Nanobody designs against the DnaA C-terminal domain-containing protein of Mesorhizobium

Target sequence: MKRVAEKSRPKRVATTLHAMIKQRGIPEWVRQIVRETCIEYGVPMVRVLGACRRAEVCLARYAAIYRVKHIRRRASAKKIGEWFGRDHTSVFFALARHAEITGRPSLTRYALVSCANPKRRPKPRKIR

Starting nanobody: EVQLVESGGGLVQAGGSLRLSCVASGITISNTDLAWYRQPPGNERDWVATIFPRFSVYADSVKGRFTVSRDNAKNTLYLQMNSLEPEDTATYYCWDLHRQIWGQGTLVTVSS

A model of the two together, with the target as the first chain:
Amino acid sequence: MKRVAEKSRPKRVATTLHAMIKQRGIPEWVRQIVRETCIEYGVPMVRVLGACRRAEVCLARYAAIYRVKHIRRRASAKKIGEWFGRDHTSVFFALARHAEITGRPSLTRYALVSCANPKRRPKPRKIR
Amino acid sequence: EVQLVESGGGLVQAGGSLRLSCVASGITISNTDLAWYRQPPGNERDWVATIFPRFSVYADSVKGRFTVSRDNAKNTLYLQMNSLEPEDTATYYCWDLHRQIWGQGTLVTVSS
């Protein structure tokens, strides 16, 4: 007879997730979006709200941020960043990246900069 | 040309129920993000619910009372509103994110 190991104690990951949600004041509707997006992308919610930079987690984070902005178009990038533990520049990047990847409408005027577009890359200030 | 036409609004007593419809033309709704917004008299338009292809999300004020759904055969988005309260009084609008198109709205009045 095979016995499934019982999870009798909370894992540190679950405690960390609850702490992030409480500390950042993440609204219930935002938590719903993140949860469902994580299910869709097959990634843990704690990693999407955390600092993880694995590609699949980043894609889910971009999607969740885009969906939040879509719903509350007047919500600032700074406020959304507070919920996701990111600065406002990271939010603009997430919005632009998700729109580009999925062919969805842009929700920001932020333009993605690539190595193949030298006019948009930072230049050294040594013009003399 | 893409159009969204809301209907089903009316006068209802508090505690009652009402189902709103949003019939789409010029698009197929099955794989589109669609939403309901409402504008109470004298106030800004406020979000109610959004339906994504695989899940729905609700404003905290309506969660548990309102249900959004779609009928792909009729190309129609629905909002089932239960346990209505006077603060639910508003003009309700259907919204298509991808095309950024509003419907014309349908008025819901909830009396005490």

The site consists mainly of two helical stretches of the target, one carrying Glu28, Trp29, Gln32, Ile33 and Glu36, the other Arg67, His70 and Ile71. Nearby loops add Arg72, Arg74, Arg104 and Pro105. The nanobody meets the helices with CDR2, assisted by framework residues and CDR3, and makes salt bridges to Glu28, Arg74 and Arg104.

The structures are predictions, and every effect on binding is computed from them, with nothing measured. Numbering is sequential along each chain, without an antibody scheme. All replacements are in the nanobody, and each mutant is built on and compared with the template, the best design so far.

Mutant 1. F52L+F55T+V57A sends computed binding sharply down. In the template's CDR2, Phe52 lies against target Arg67 and Ile71, Phe55 against Glu36 and Arg67, and Val57 against Trp29, Gln32 and Ile33. All three side chains shrink, probably removing much of the buried surface, and no reliable pose remains.

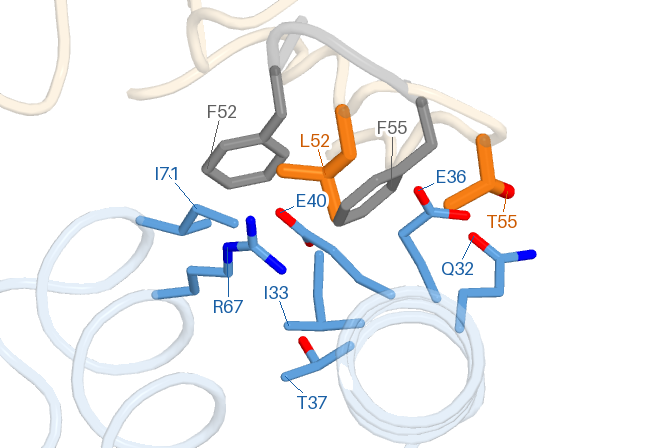
F52L and F55T near target Glu36, Arg67 and Ile71, with old side chains gray, new ones orange and target residues blue. These views use one predicted model apiece and draw its polar contacts as dashes; a bond that most other predictions lack is treated as absent in the text.

Mutant 2. With F55L+S56R+V57L, predicted affinity decreases greatly. CDR2 loses the ring beside target Glu36 and Arg67, gains bulk against Trp29 and Ile33, and takes a long cation where Ser56 only grazed Gln32. The complex is too uncertain to show which matters.

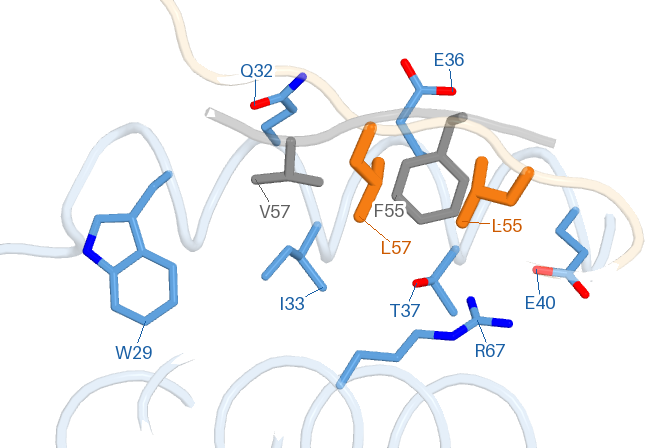
V57L and F55L with target Trp29, Ile33, Glu36 and Arg67.

Mutant 3. F55H+V57R+L97Q ranks far lower and has no dependable pose. Three hydrophobic side chains become polar or charged, including Leu97 of CDR3, which rested on target His70. Burying polar groups without partners is costly, which may explain the combined loss.

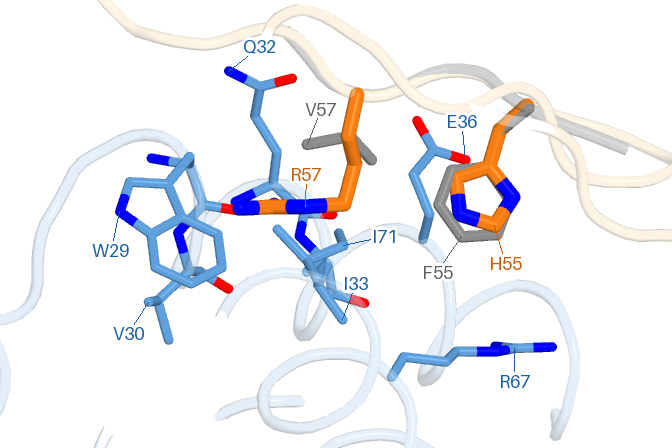
V57R and F55H laid onto the template's pose, near target Trp29, Gln32, Glu36 and Arg67.

Mutant 4. F52L alone takes computed binding far down, leaving the nanobody's placement uncertain. Leucine is still hydrophobic, so the space between target Arg67 and Ile71 seems to call for the breadth and flat face of a ring. This replacement could by itself account for mutant 1.

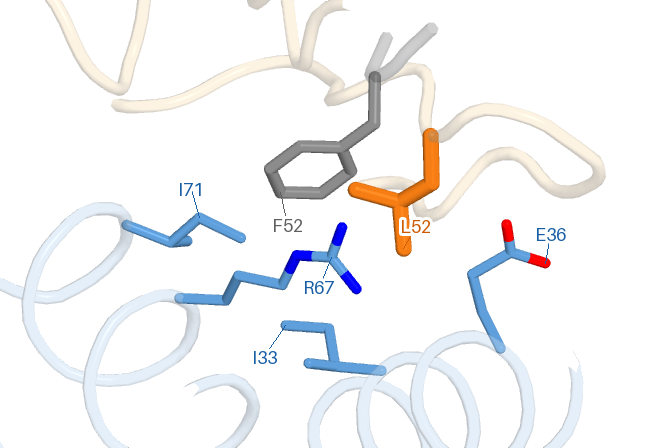
F52L beside target Arg67 and Ile71.

Mutant 5. Predicted affinity decreases with F55Y. Tyr55 still touches target Glu36 but loses the contact Phe55 had with Arg67, and nanobody Val57 comes away from target Trp29. The added hydroxyl appears to disturb how the loop sits.

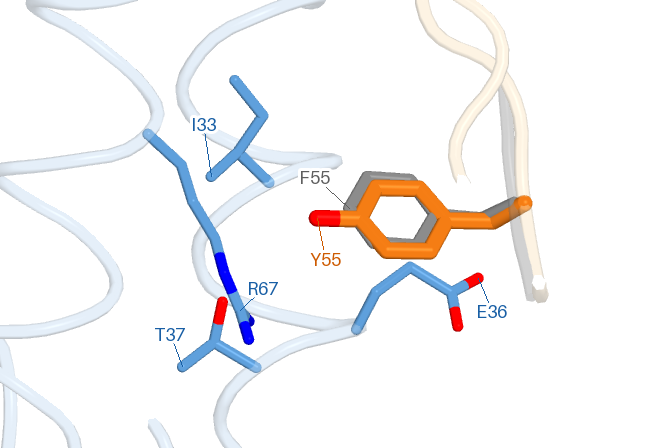
F55Y with target Glu36 and Arg67, the template laid onto the mutant's pose.

Mutant 6. F55L ranks much lower, with no trustworthy pose. Phe55 lay against target Glu36 and Arg67, charged residues whose carbon stems offer a surface for a ring. Leucine fares worse than tyrosine did, suggesting that ring shape matters here. It could also account for mutant 2.

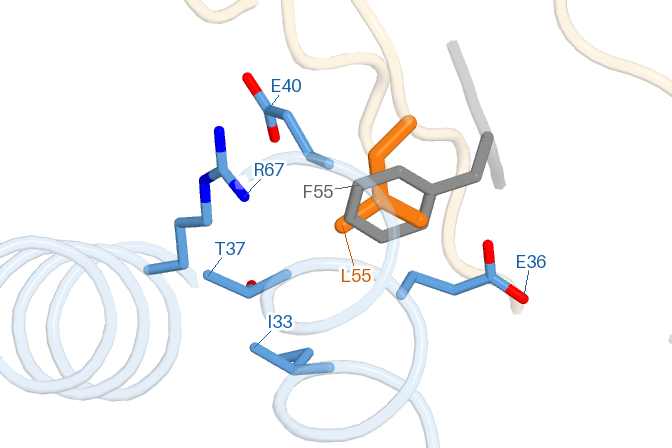
F55L among target Ile33, Glu36 and Arg67.

Mutant 7. For T50Y+F55R+H98E, computed binding goes down steeply and no clear pose emerges. The small Thr50 against target Ile71 becomes bulky, and a cation replaces the ring beside Arg67. In CDR3, His98 donated or accepted a hydrogen bond with target Arg104; glutamate could in principle pair with that arginine, but any benefit is hidden.

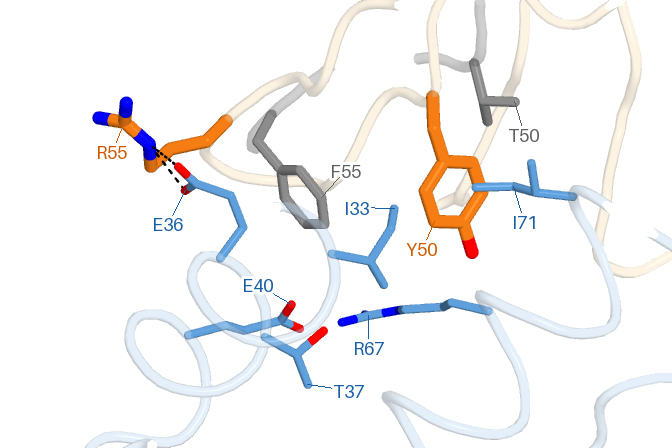
F55R and T50Y near target Glu36, Arg67 and Ile71.

Mutant 8. T50Y on its own brings a large decrease in predicted affinity, again without a settled pose. Thr50 of CDR2 already touches target Ile71, so there is probably no room for a tyrosine ring.

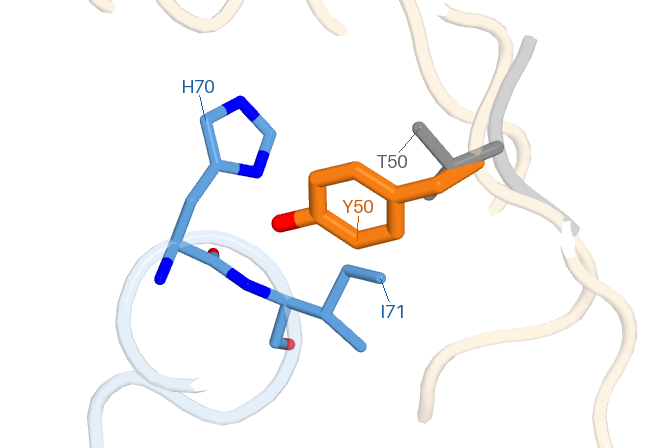
T50Y laid onto the template's pose, beside target His70 and Ile71.

Mutant 9. V57K+Y58F+L97H ranks far below the template. Lysine brings charge to Val57's place by target Trp29 and Ile33, and histidine makes the contact with His70 more polar. Tyr58, which loses its hydroxyl, only brushed Trp29 and Gln32. With no reliable structure, the effects cannot be separated.

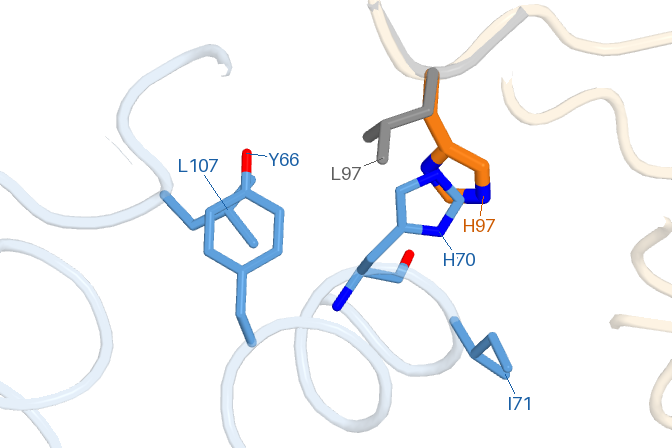
L97H laid onto the template's pose, near target Tyr66, His70 and Ile71.

Mutant 10. W95Q leaves computed binding about the same. Trp95 of CDR3 had only marginal contact with target His70 and Arg73, and Gln95 keeps a light touch on Arg73. The large ring apparently adds little to the interface, and the template is unchanged.

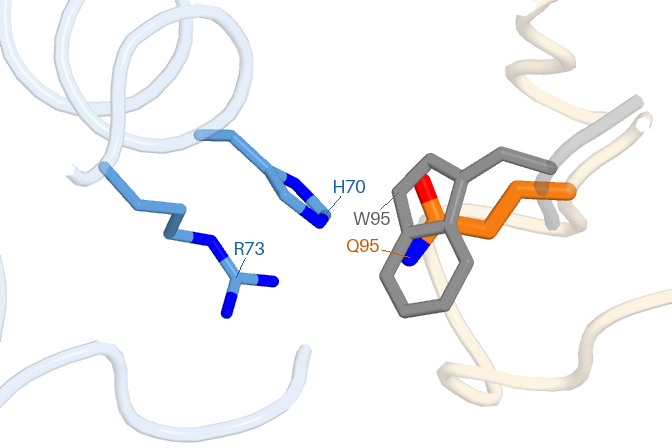
W95Q with target His70 and Arg73.

Mutant 11. With F52Q, predicted affinity decreases sharply and the pose becomes uncertain. A flexible amide presumably cannot cover target Arg67 and Ile71 as Phe52 did. Together with leucine, this points to a need for an aromatic side chain.

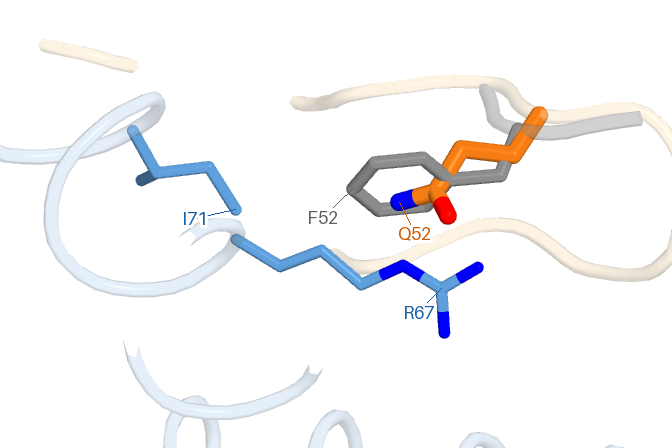
F52Q laid onto the template's pose, beside target Arg67 and Ile71.

Mutant 12. T50I+F55W+V57S ranks much lower, yielding no credible complex. Side chains grow against target Ile71 and against Glu36 and Arg67, while serine strips hydrophobic surface from the contact with Trp29 and Ile33. Crowding and lost packing are both plausible causes.

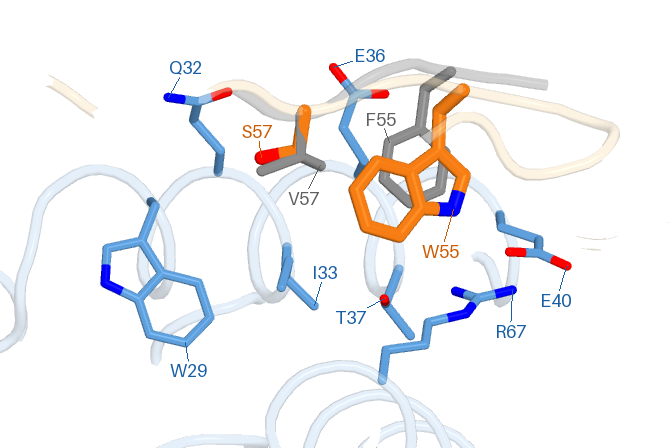
F55W and V57S laid onto the template's pose, near target Trp29, Ile33, Glu36 and Arg67.

Mutant 13. Computed binding goes down with V57K. Lys57 hydrogen-bonds to target Gln32 and touches Ile33 and Ile71, but leaves Trp29, and the pose shifts. Nanobody Asp33 gains a salt bridge to Arg67, and Thr50 moves from Ile71 to pack and hydrogen-bond with His70. Meanwhile, framework Tyr37 loses its hydrogen bond to the Ile71 backbone, and Trp47 parts from Trp29. The new polar contacts seem not to repay the lost fit.

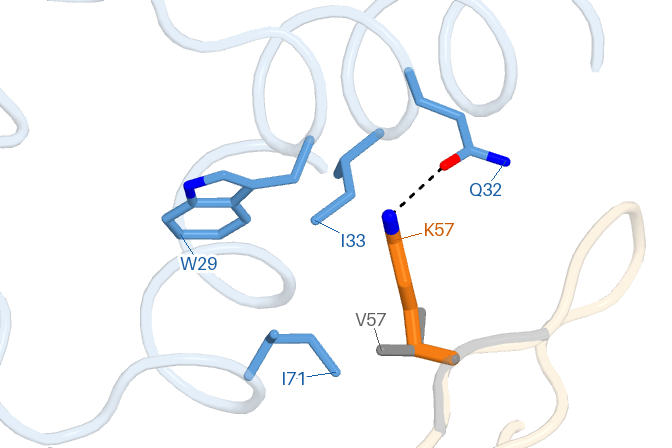
V57K with target Trp29, Gln32, Ile33 and Ile71, the template laid onto the mutant's pose.

Mutant 14. F55W+V57N+L97Q causes a steep decrease in predicted affinity. Amides replace the hydrophobic side chains on target Trp29 and His70, and a larger ring faces Glu36 and Arg67. No pose is dependable and, as in mutant 12, tryptophan's own effect is unknown.

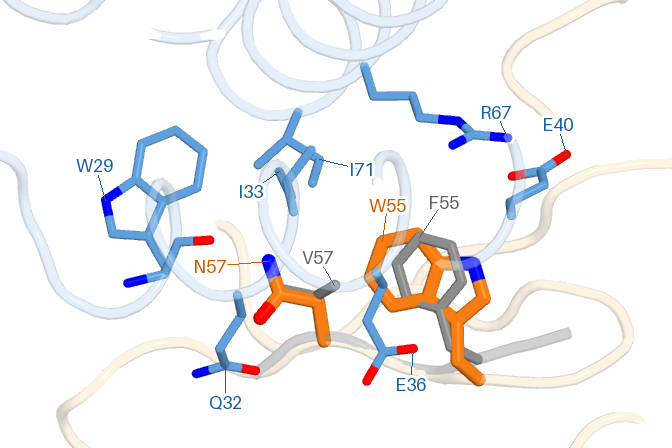
F55W and V57N laid onto the template's pose, near target Trp29, Gln32, Glu36 and Arg67.

Mutant 15. D33T+T50I+Y58A ranks far lower, with the nanobody's position unresolved. Threonine cannot form the salt bridge that Asp33 of CDR1 made with target Arg104. Isoleucine adds bulk at Ile71, and alanine removes a ring at the edge of the site. Any of these may contribute.

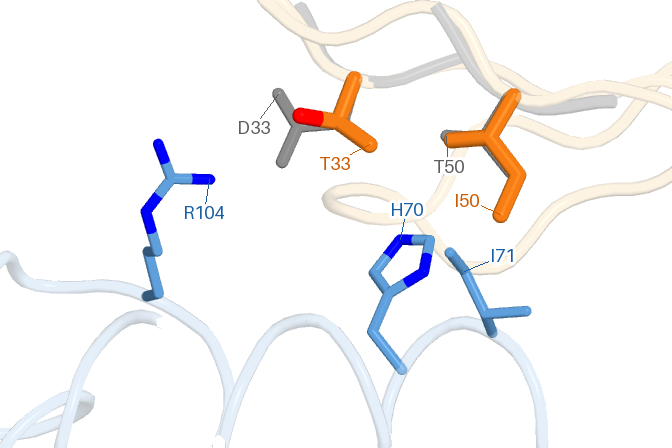
D33T and T50I laid onto the template's pose, with target His70, Ile71 and Arg104.

Mutant 16. With F52L+L97G+H98V, computed binding goes far down and no firm pose is found. CDR3 gives up the side chain on target His70 and the one that hydrogen-bonded to Arg104. Since F52L alone causes a large loss, this says little about either.

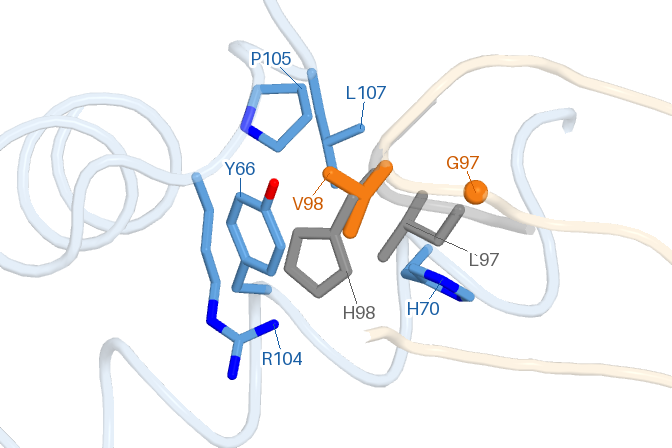
H98V and L97G laid onto the template's pose, near target His70, Arg104 and Pro105.

Mutant 17. Predicted affinity decreases greatly for F52N+F55A+Y58G. Both rings against target Arg67 are gone, as is the peripheral Tyr58. The lack of a convincing pose agrees with the single replacements at positions 52 and 55.

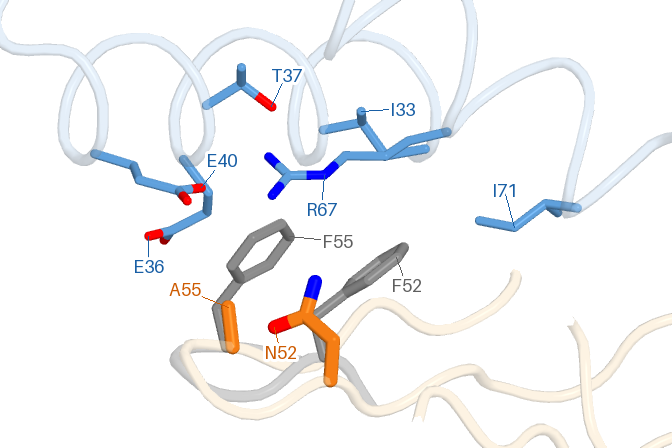
F52N and F55A laid onto the template's pose, near target Glu36, Arg67 and Ile71.

Mutant 18. L97F ranks higher. Leu97 touched only target His70, whereas Phe97 keeps that contact and also reaches Ile71. The broader ring probably fills nonpolar space that leucine left open. This mutant becomes the template.

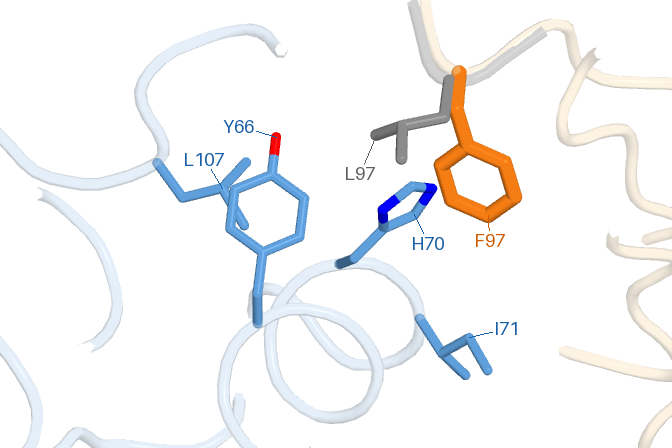
L97F with target Tyr66, His70, Ile71 and Leu107.

Mutant 19. T32A+F52Y+S56T, added to L97F, sends computed binding sharply up. Tyr52 stays on target Arg67 and trades its predecessor's Ile71 contact for packing and a hydrogen bond with His70. Thr56 keeps the backbone hydrogen bond to target Gln32 that Ser56 makes in this template, and position 32 of CDR1 has no steady target contact before or after. The contacts suggest a role for Tyr52, but no mutant isolates it. All three replacements are kept.

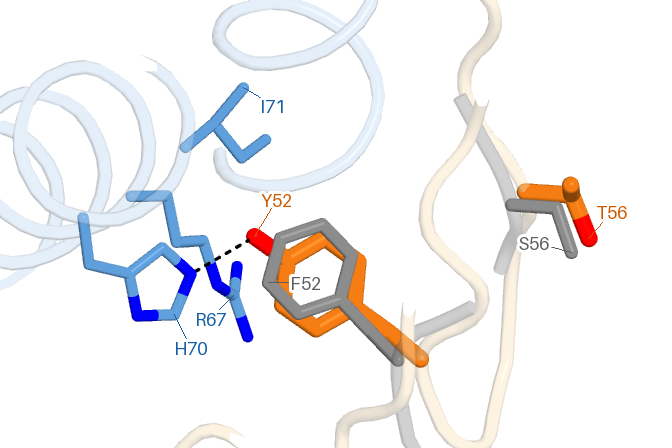
F52Y and S56T with target Arg67, His70 and Ile71.

The best design is mutant 19, carrying T32A+F52Y+S56T+L97F. It ranks far above the starting nanobody, and its interface is predicted with confidence.

Final nanobody: EVQLVESGGGLVQAGGSLRLSCVASGITISNADLAWYRQPPGNERDWVATIYPRFTVYADSVKGRFTVSRDNAKNTLYLQMNSLEPEDTATYYCWDFHRQIWGQGTLVTVSS

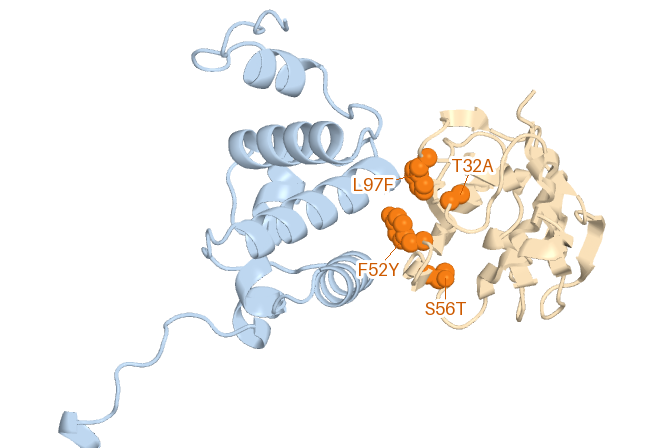
The whole final complex, target pale blue and nanobody pale orange, with side chains that differ from the start as orange spheres.

The predictions favor aromatic side chains around target Arg67, His70 and Ile71. Nanobody position 52 does best with a ring, and the top design has tyrosine there, hydrogen-bonded to His70. Position 55 prefers phenylalanine, against Glu36 and Arg67, over tyrosine or leucine. Position 97 prefers phenylalanine to leucine, covering both His70 and Ile71. Compact side chains complete the fit, with Thr50 against Ile71 and the hydrophobic Val57 against Trp29, Gln32 and Ile33.

The modelled interface also relies on the framework, with Trp47 on target Trp29 and Ile71, and Tyr37 bonded to the Ile71 backbone. Around it, nanobody Asp33, Glu44, Asp46 and Lys63 pair with target Arg104, Arg74, Arg72 and Glu28 respectively, though none of these pairs is tested alone. Position 95 tolerates glutamine.

The predictions argue against non-aromatic side chains at 52 or 55, a bulky ring at 50 and lysine at 57. They favor preserving the close CDR2 packing and extending contact around His70 and Ile71.